The target is a SnoaL-like domain-containing protein: MALTEQKFKTWLSAYGRAWEARDGTAFAKLFADNALYYWTPFAEPKKGPAEIAAAFLAASNGQREIDFGARVLYVQAQLGAAHWSCAFTRARTGRRVHLDGVLVVQFDDGGKALSLREWWHTDER

The starting binder is a nanobody, numbered sequentially along its chain: DVQLVESGGGLVQAGGSLRVSCAASGRTEILNAMGWFRQAPGKEREFVAAINFILDSTYYADSVKGRFTISRDSAKNTVYLQMNSLKPEDTAVYYCAATDEFFDRAIYREDDFNYWGQGTQVTVSS

Predicted structure:
Amino acid sequence: MALTEQKFKTWLSAYGRAWEARDGTAFAKLFADNALYYWTPFAEPKKGPAEIAAAFLAASNGQREIDFGARVLYVQAQLGAAHWSCAFTRARTGRRVHLDGVLVVQFDDGGKALSLREWWHTDER
Amino acid sequence: DVQLVESGGGLVQAGGSLRVSCAASGRTEILNAMGWFRQAPGKEREFVAAINFILDSTYYADSVKGRFTISRDSAKNTVYLQMNSLKPEDTAVYYCAATDEFFDRAIYREDDFNYWGQGTQVTVSS
Repeated sequence: MALTEQKFKTWLSAYGRAWEARDGTAFAKLFADNALYYWTPFAEPKKGPAEIAAAFLAASNGQREIDFGARVLYVQAQLGAAHWSCAFTRARTGRRVHLDGVLVVQFDDGGKALSLREWWHTDER
Repeated sequence: DVQLVESGGGLVQAGGSLRVSCAASGRTEILNAMGWFRQAPGKEREFVAAINFILDSTYYADSVKGRFTISRDSAKNTVYLQMNSLKPEDTAVYYCAATDEFFDRAIYREDDFNYWGQGTQVTVSS
């Protein structure tokens, strides 16, 4: 079944809500059993929902006031690309962090992410 | 929680080398980066080096770049600071530091780190 813009928006909304709630279980459900999640082109991907959720929980540790947004850039076949942003406060220091990036997802037929690649920049005052 | 224990400090002649180690214990799986700070008598504590476990990247203060190398043994939850071409101005207490927060930028501020060791003395004689 081909990906639609609305299905991709729905997946992006679930991704954002899981991050805003720091909900590892909800985050894991977004991914196929054999998913690959590339945070950087230079390191090995996180592999499968359990490892992906663990990495997500580690990276989001101490974040509060999390505000995620995304805008669909492209949908074709099973591939979607989006511009995303996230702002959060580090609980320990009070510093505000802004992330701005692009993600590319390939989906399986069940609407789970099979491959997710991200590129982003950080502004931390 | 997380405990950091430094070792390997001592007295060395100028031009010599020394390796200090920091062993992490406890909930080490939460750690995303570790590094070294130093404090000479009467001076502010200053950044020396850090290694980001998530990005596989290292950062160095300008004053030690090219002379010091930070590395880790993830199996032992230990980081090392290899200090070569030591100078009398490298004399300080060296503190291990760690963070459970994620940074995708250079990590060099004291408030980037929330776990600290007790320090180990390094003395470089002229």

All structures and binding outcomes described here are computed predictions, not measurements.

Round 1 sets threonine in place of binder Ile54, glycine in place of Asp104 and proline in place of Asn114 against the starting design, our reference: the predicted advantage goes to the reference. There, Ile54 in CDR2 rests against target Trp39. In CDR3, Asp104 hydrogen-bonds to target Trp120 and Thr122, and Asn114 lies against target Arg92. The variant cannot be placed reliably, and no single substitution can be blamed.

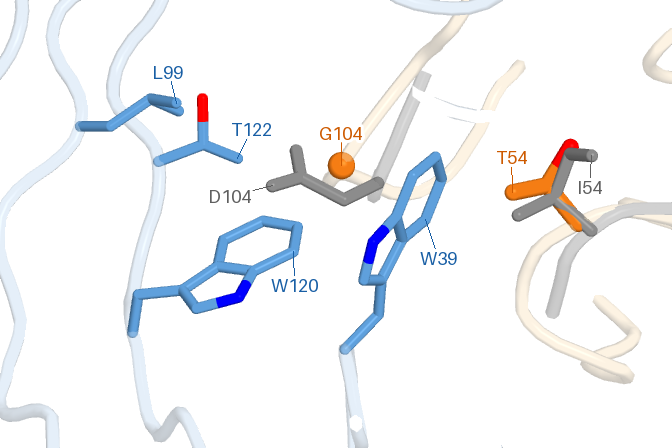
Glycine in place of Asp104 and threonine in place of Ile54, with old side chains gray, new ones orange, and target Trp39, Leu99, Trp120 and Thr122 blue. These views use one predicted model apiece and draw its polar contacts as dashes; a bond that most other predictions lack is treated as absent in the text.

In round 2, with threonine in place of binder Asn114 alone, predicted affinity is diminished. Threonine branches close to the backbone and may fit against target Arg92 less well than asparagine, though there is no dependable model of the complex to confirm this.

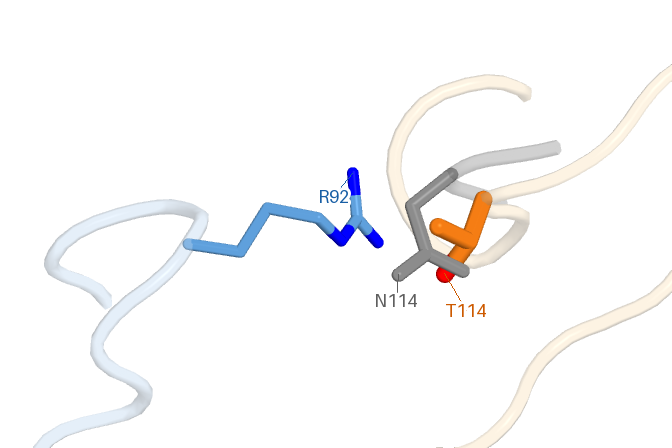
Threonine in place of Asn114, beside target Arg92.

Given glutamate in place of binder Asp111, the round 3 variant is expected to surpass the reference in binding. This CDR3 residue keeps its backbone hydrogen bond to target Arg92 and its salt bridge to Arg95, but leaves Thr93. The same charge on a longer side chain may let the binder settle differently: new contacts form with target Ala58, Lys46 and Trp39, while others lapse, including binder Glu101's salt bridge to target Arg90. Glu111 is carried forward.

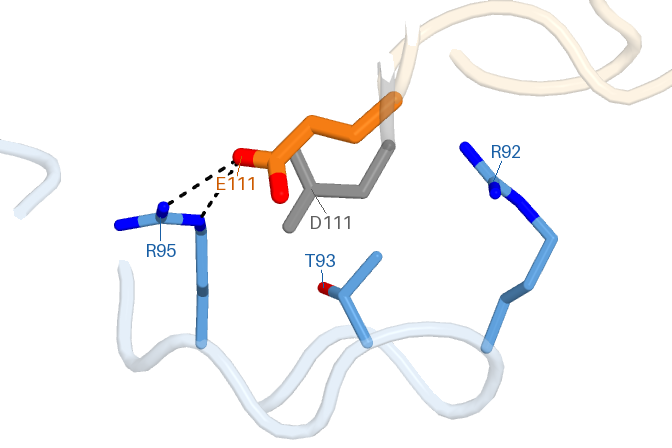
Glutamate in place of Asp111, with target Arg92, Thr93 and Arg95.

Round 4 puts valine in place of binder Asp112, and the variant is predicted to underperform the reference by a wide margin. Asp112 makes a backbone hydrogen bond to target Arg92, whereas the variant has no trustworthy bound structure. A backbone bond need not depend on the side chain, so this contact does not explain the loss.

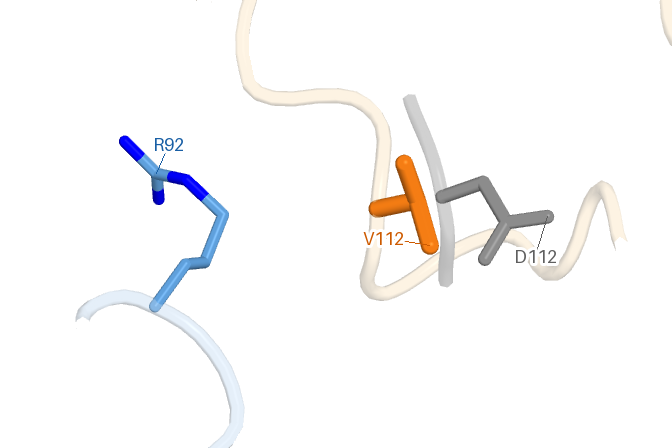
Valine in place of Asp112, beside target Arg92.

With leucine in place of binder Ile30 and threonine in place of Asn32 in round 5, affinity is predicted to increase greatly. Both sit in CDR1. Ile30 has no stable contact, but leucine reaches target Asn61. Threonine stays against target Ala58 without asparagine's hydrogen bond to that backbone. Elsewhere, CDR2 gains contacts with target Lys46 and Ala55 and the Arg90 salt bridge returns, while the Arg95 bridge and a backbone bond to Asn61 go. A snugger fit along the target helix may be responsible, and both substitutions enter the reference.

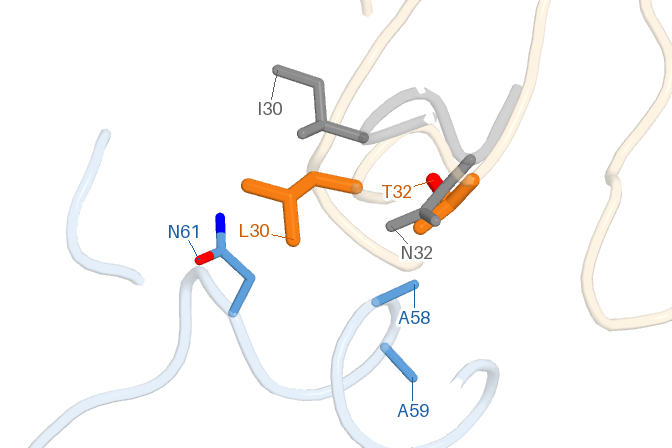
Leucine in place of Ile30 and threonine in place of Asn32, with target Ala58, Ala59 and Asn61.

Round 6 compares histidine in place of binder Asp100, glutamine in place of Phe103 and tryptophan in place of Glu111 with the reference: a large predicted advantage to the reference. Asp100 grazes target Ala58 and Asn61, Phe103 lies on target Arg90, and Glu111 has its backbone bond to target Arg92. No convincing complex emerges for the variant. Removing two acids and the Phe103 ring may suit this arginine-rich surface poorly.

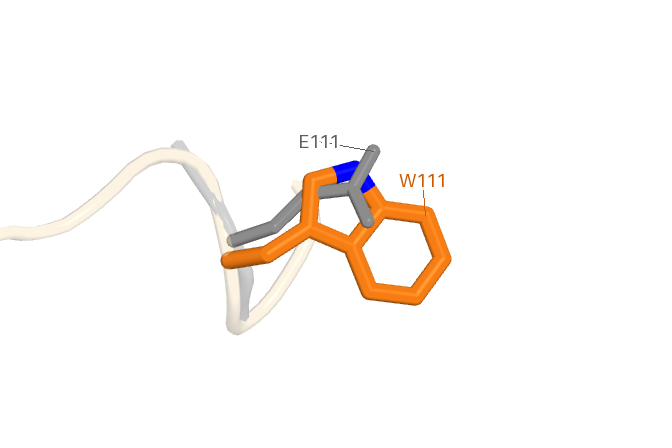
Tryptophan in place of Glu111, with the variant laid onto the earlier design's pose and no target residue close enough to draw.

In round 7, with tyrosine in place of binder Leu30 and lysine in place of Asp100, modelled affinity is greatly diminished. Tyrosine trades leucine's contact with target Asn61 for Leu57 and Ala58, while lysine, like aspartate, only skims target Ala58 and Asn61. The bulkier ring or the reversed charge could be at fault, and a regained salt bridge to target Arg95 does not compensate.

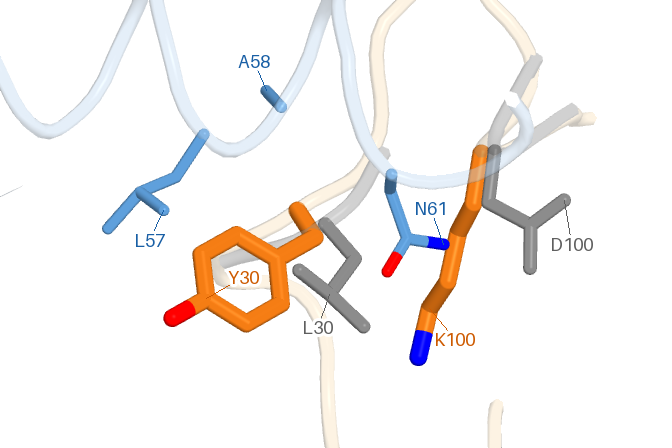
Tyrosine in place of Leu30 and lysine in place of Asp100, with target Leu57, Ala58 and Asn61.

Given glutamate in place of both binder Leu30 and Phe53, the round 8 variant is expected to fall far short of the reference in binding. Leu30's packing against target Asn61 and Phe53's backbone bond to target Lys46 vanish, and neither glutamate finds a lasting partner. CDR2 also loses hold of target Ala55 and Ala43. Carboxylates are costly to remove from water, which may make them poor replacements for these hydrophobic residues.

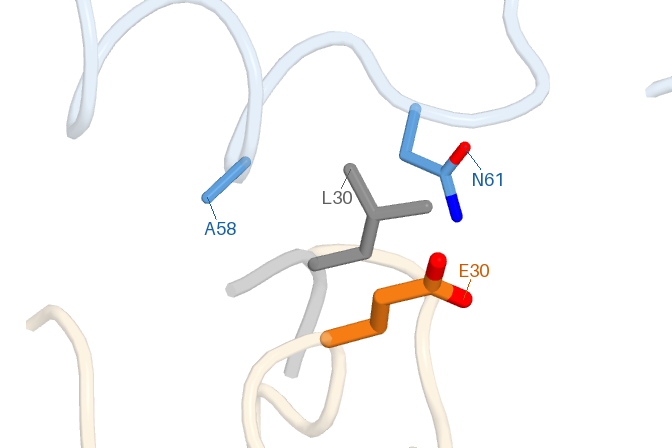
Glutamate in place of Leu30, with target Ala58 and Asn61.

Round 9 puts serine in place of binder Asp56 and tyrosine in place of Phe113, and the variant roughly matches the reference in predicted binding. Asp56 sits against target Ala43, whereas the smaller serine only brushes target Ala43 and Lys46. Either ring at binder position 113 hardly reaches target Arg92. Both positions appear peripheral, and neither substitution is kept.

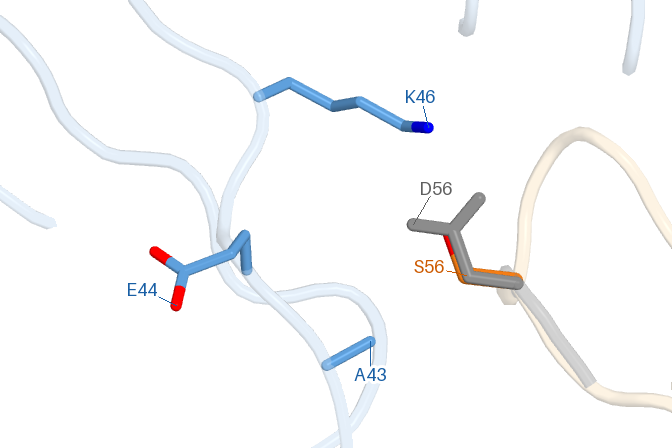
Serine in place of Asp56, with target Ala43, Glu44 and Lys46.

With asparagine in place of binder Thr32 and tyrosine in place of both Phe103 and Asp112 in round 10, affinity is predicted to decrease sharply. In the reference these residues meet target Ala58, Arg90 and, faintly, Arg92, respectively. The variant's placement is too uncertain to read. Undoing part of the round 5 change may contribute, but that effect is not isolated.

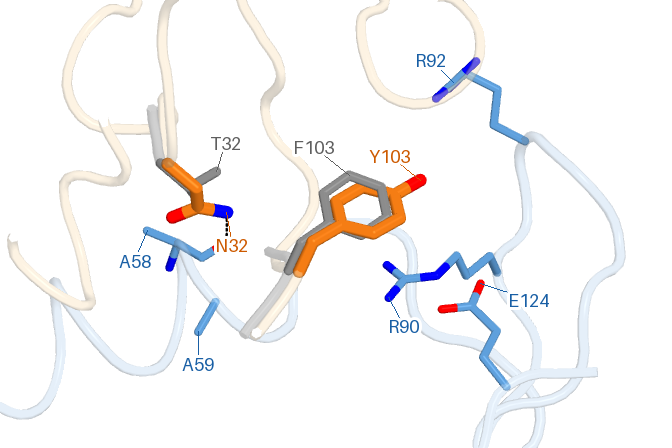
Tyrosine in place of Phe103 and asparagine in place of Thr32, with target Ala58, Ala59, Arg90, Arg92 and Glu124.

Round 11 weighs aspartate in place of binder Thr32 and arginine in place of Leu55 against the reference: the computed advantage lies heavily with the reference. Thr32 touches target Ala58, and Leu55 nestles against target Trp39 and Thr40. Both substitutions bring charge to largely nonpolar contacts, a plausible cause, although the variant yields no reliable pose.

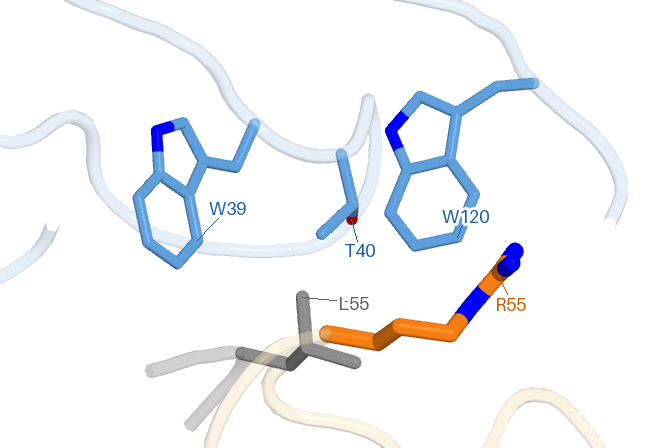
Arginine in place of Leu55, with target Trp39, Thr40 and Trp120.

In round 12, with tyrosine in place of binder Phe103 alone, predicted affinity is essentially retained. The ring still lies on target Arg90, and tyrosine adds a hydrogen bond to target Arg92. Such a bond may merely replace one to water. The reference stays, and we learn that this substitution by itself is unlikely to explain round 10.

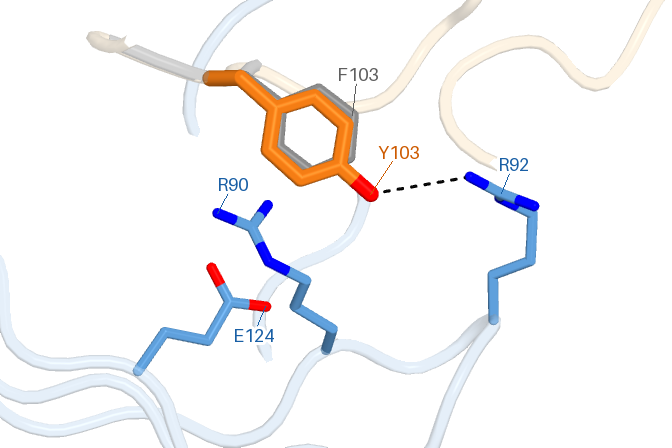
Tyrosine in place of Phe103, with target Arg90, Arg92 and Glu124.

Given tyrosine in place of binder Arg105, the round 13 variant is expected to bind about as well as the reference. Arg105 has no persistent partner in the reference, while tyrosine leans on target Thr122 and hydrogen-bonds to Glu124. However, binder Phe102 loses its packing against target Trp120, perhaps cancelling the gain. The reference is unchanged.

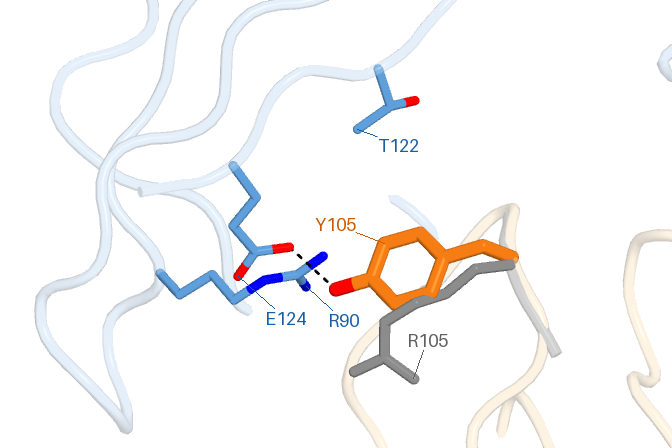
Tyrosine in place of Arg105, with target Arg90, Thr122 and Glu124.

Round 14 puts isoleucine in place of binder Phe103 and histidine in place of Asn114, and the variant underperforms the reference in predicted binding. Isoleucine scarcely reaches target Arg90, where phenylalanine offers a flat face suited to arginine. Histidine keeps the packing against target Arg92 and adds a hydrogen bond. Salt bridges form to target Arg92 and Glu124, but binder Arg105 nears the like-charged target Arg90, and binder Glu111 loses its backbone bond. The costs apparently outweigh the new polar contacts.

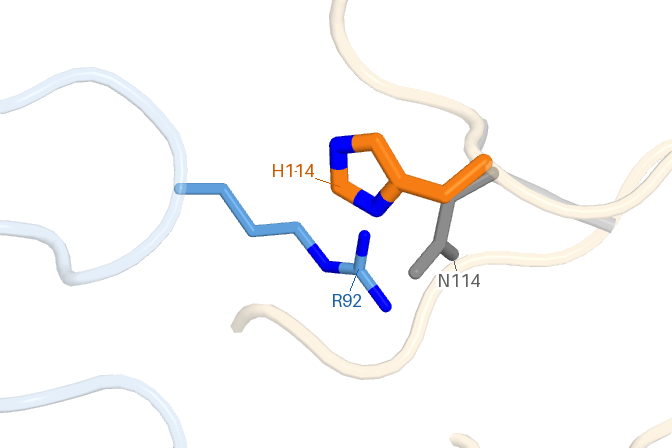
Histidine in place of Asn114, beside target Arg92.

With isoleucine in place of binder Asp100 and glycine in place of Glu101 in round 15, affinity is expected to drop steeply. Asp100 makes only glancing contacts, but Glu101 forms salt bridges with target Arg90 and Arg92. Glycine cannot make these and may loosen CDR3. This remains an inference, since the substitutions come together and give no credible complex.

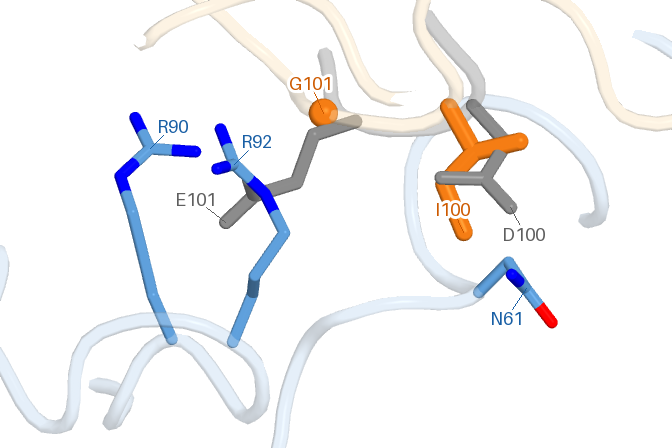
Isoleucine in place of Asp100 and glycine in place of Glu101, laid onto the earlier design's pose, with target Asn61, Arg90 and Arg92.

Round 16 sets tyrosine in place of both binder Phe103 and Arg105, plus valine in place of Asp112, against the reference: the predicted advantage goes to the variant, and all three are kept. Tyr103 stays on target Arg90, and Tyr105 lies against target Thr122 and Glu124, hydrogen-bonding to the latter. Val112 makes a backbone hydrogen bond to target Arg92, which Asp112 by now only grazes. Each tyrosine alone is neutral, and valine is very unfavorable in round 4, so their effects appear to depend on the surrounding sequence.

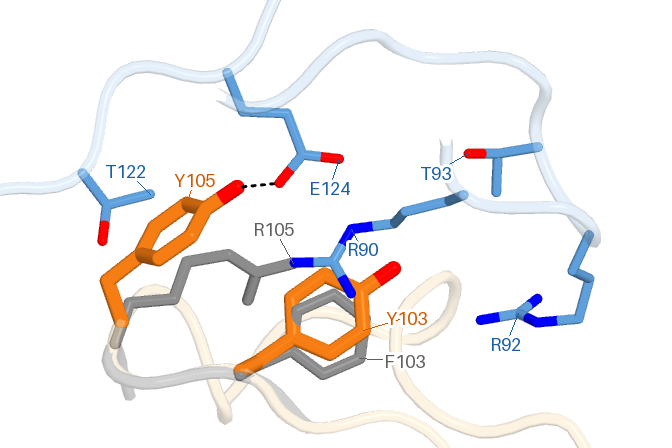
Tyrosine in place of both Phe103 and Arg105, with target Arg90, Arg92, Thr93, Thr122 and Glu124.

The best design overall carries Leu30, Thr32, Tyr103, Tyr105, Glu111 and Val112, and is predicted to bind far better than the start: DVQLVESGGGLVQAGGSLRVSCAASGRTELLTAMGWFRQAPGKEREFVAAINFILDSTYYADSVKGRFTISRDSAKNTVYLQMNSLKPEDTAVYYCAATDEFYDYAIYREEVFNYWGQGTQVTVSS

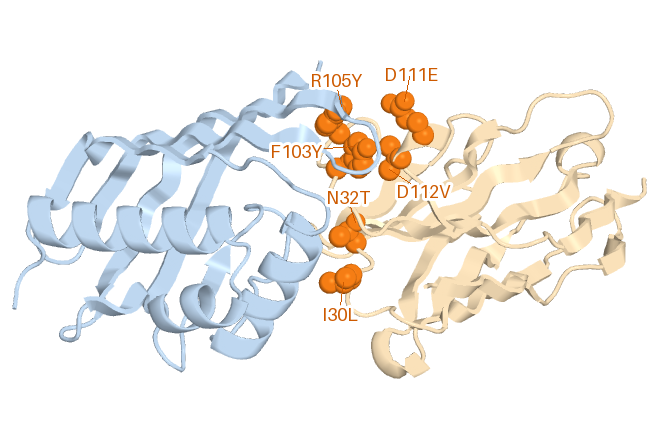
The whole final complex, with the target pale blue, the binder pale orange and side chains that differ from the start as orange spheres.

The predictions favor a CDR3 that meets target Arg90 and Arg92 with acidic and aromatic residues: glutamate at binder positions 101 and 111, and phenylalanine or tyrosine at 103, supported by asparagine at 114. Binder Phe102, never varied, and Asp104 engage target Trp120. Tyrosine at 105 and valine at 112 show a benefit only in combination with each other and Tyr103.

In the binder's other loops, the predictions favor uncharged packing: Leu30 and Thr32 against target Asn61 and Ala58, and hydrophobic residues at 53 to 55 near target Trp39 and Lys46. They disfavor variants that put charge at binder positions 30, 32, 53 or 55, replace Asp100 or Glu101, or remove the ring at 103, although all of those warnings rest on substitutions tested in groups.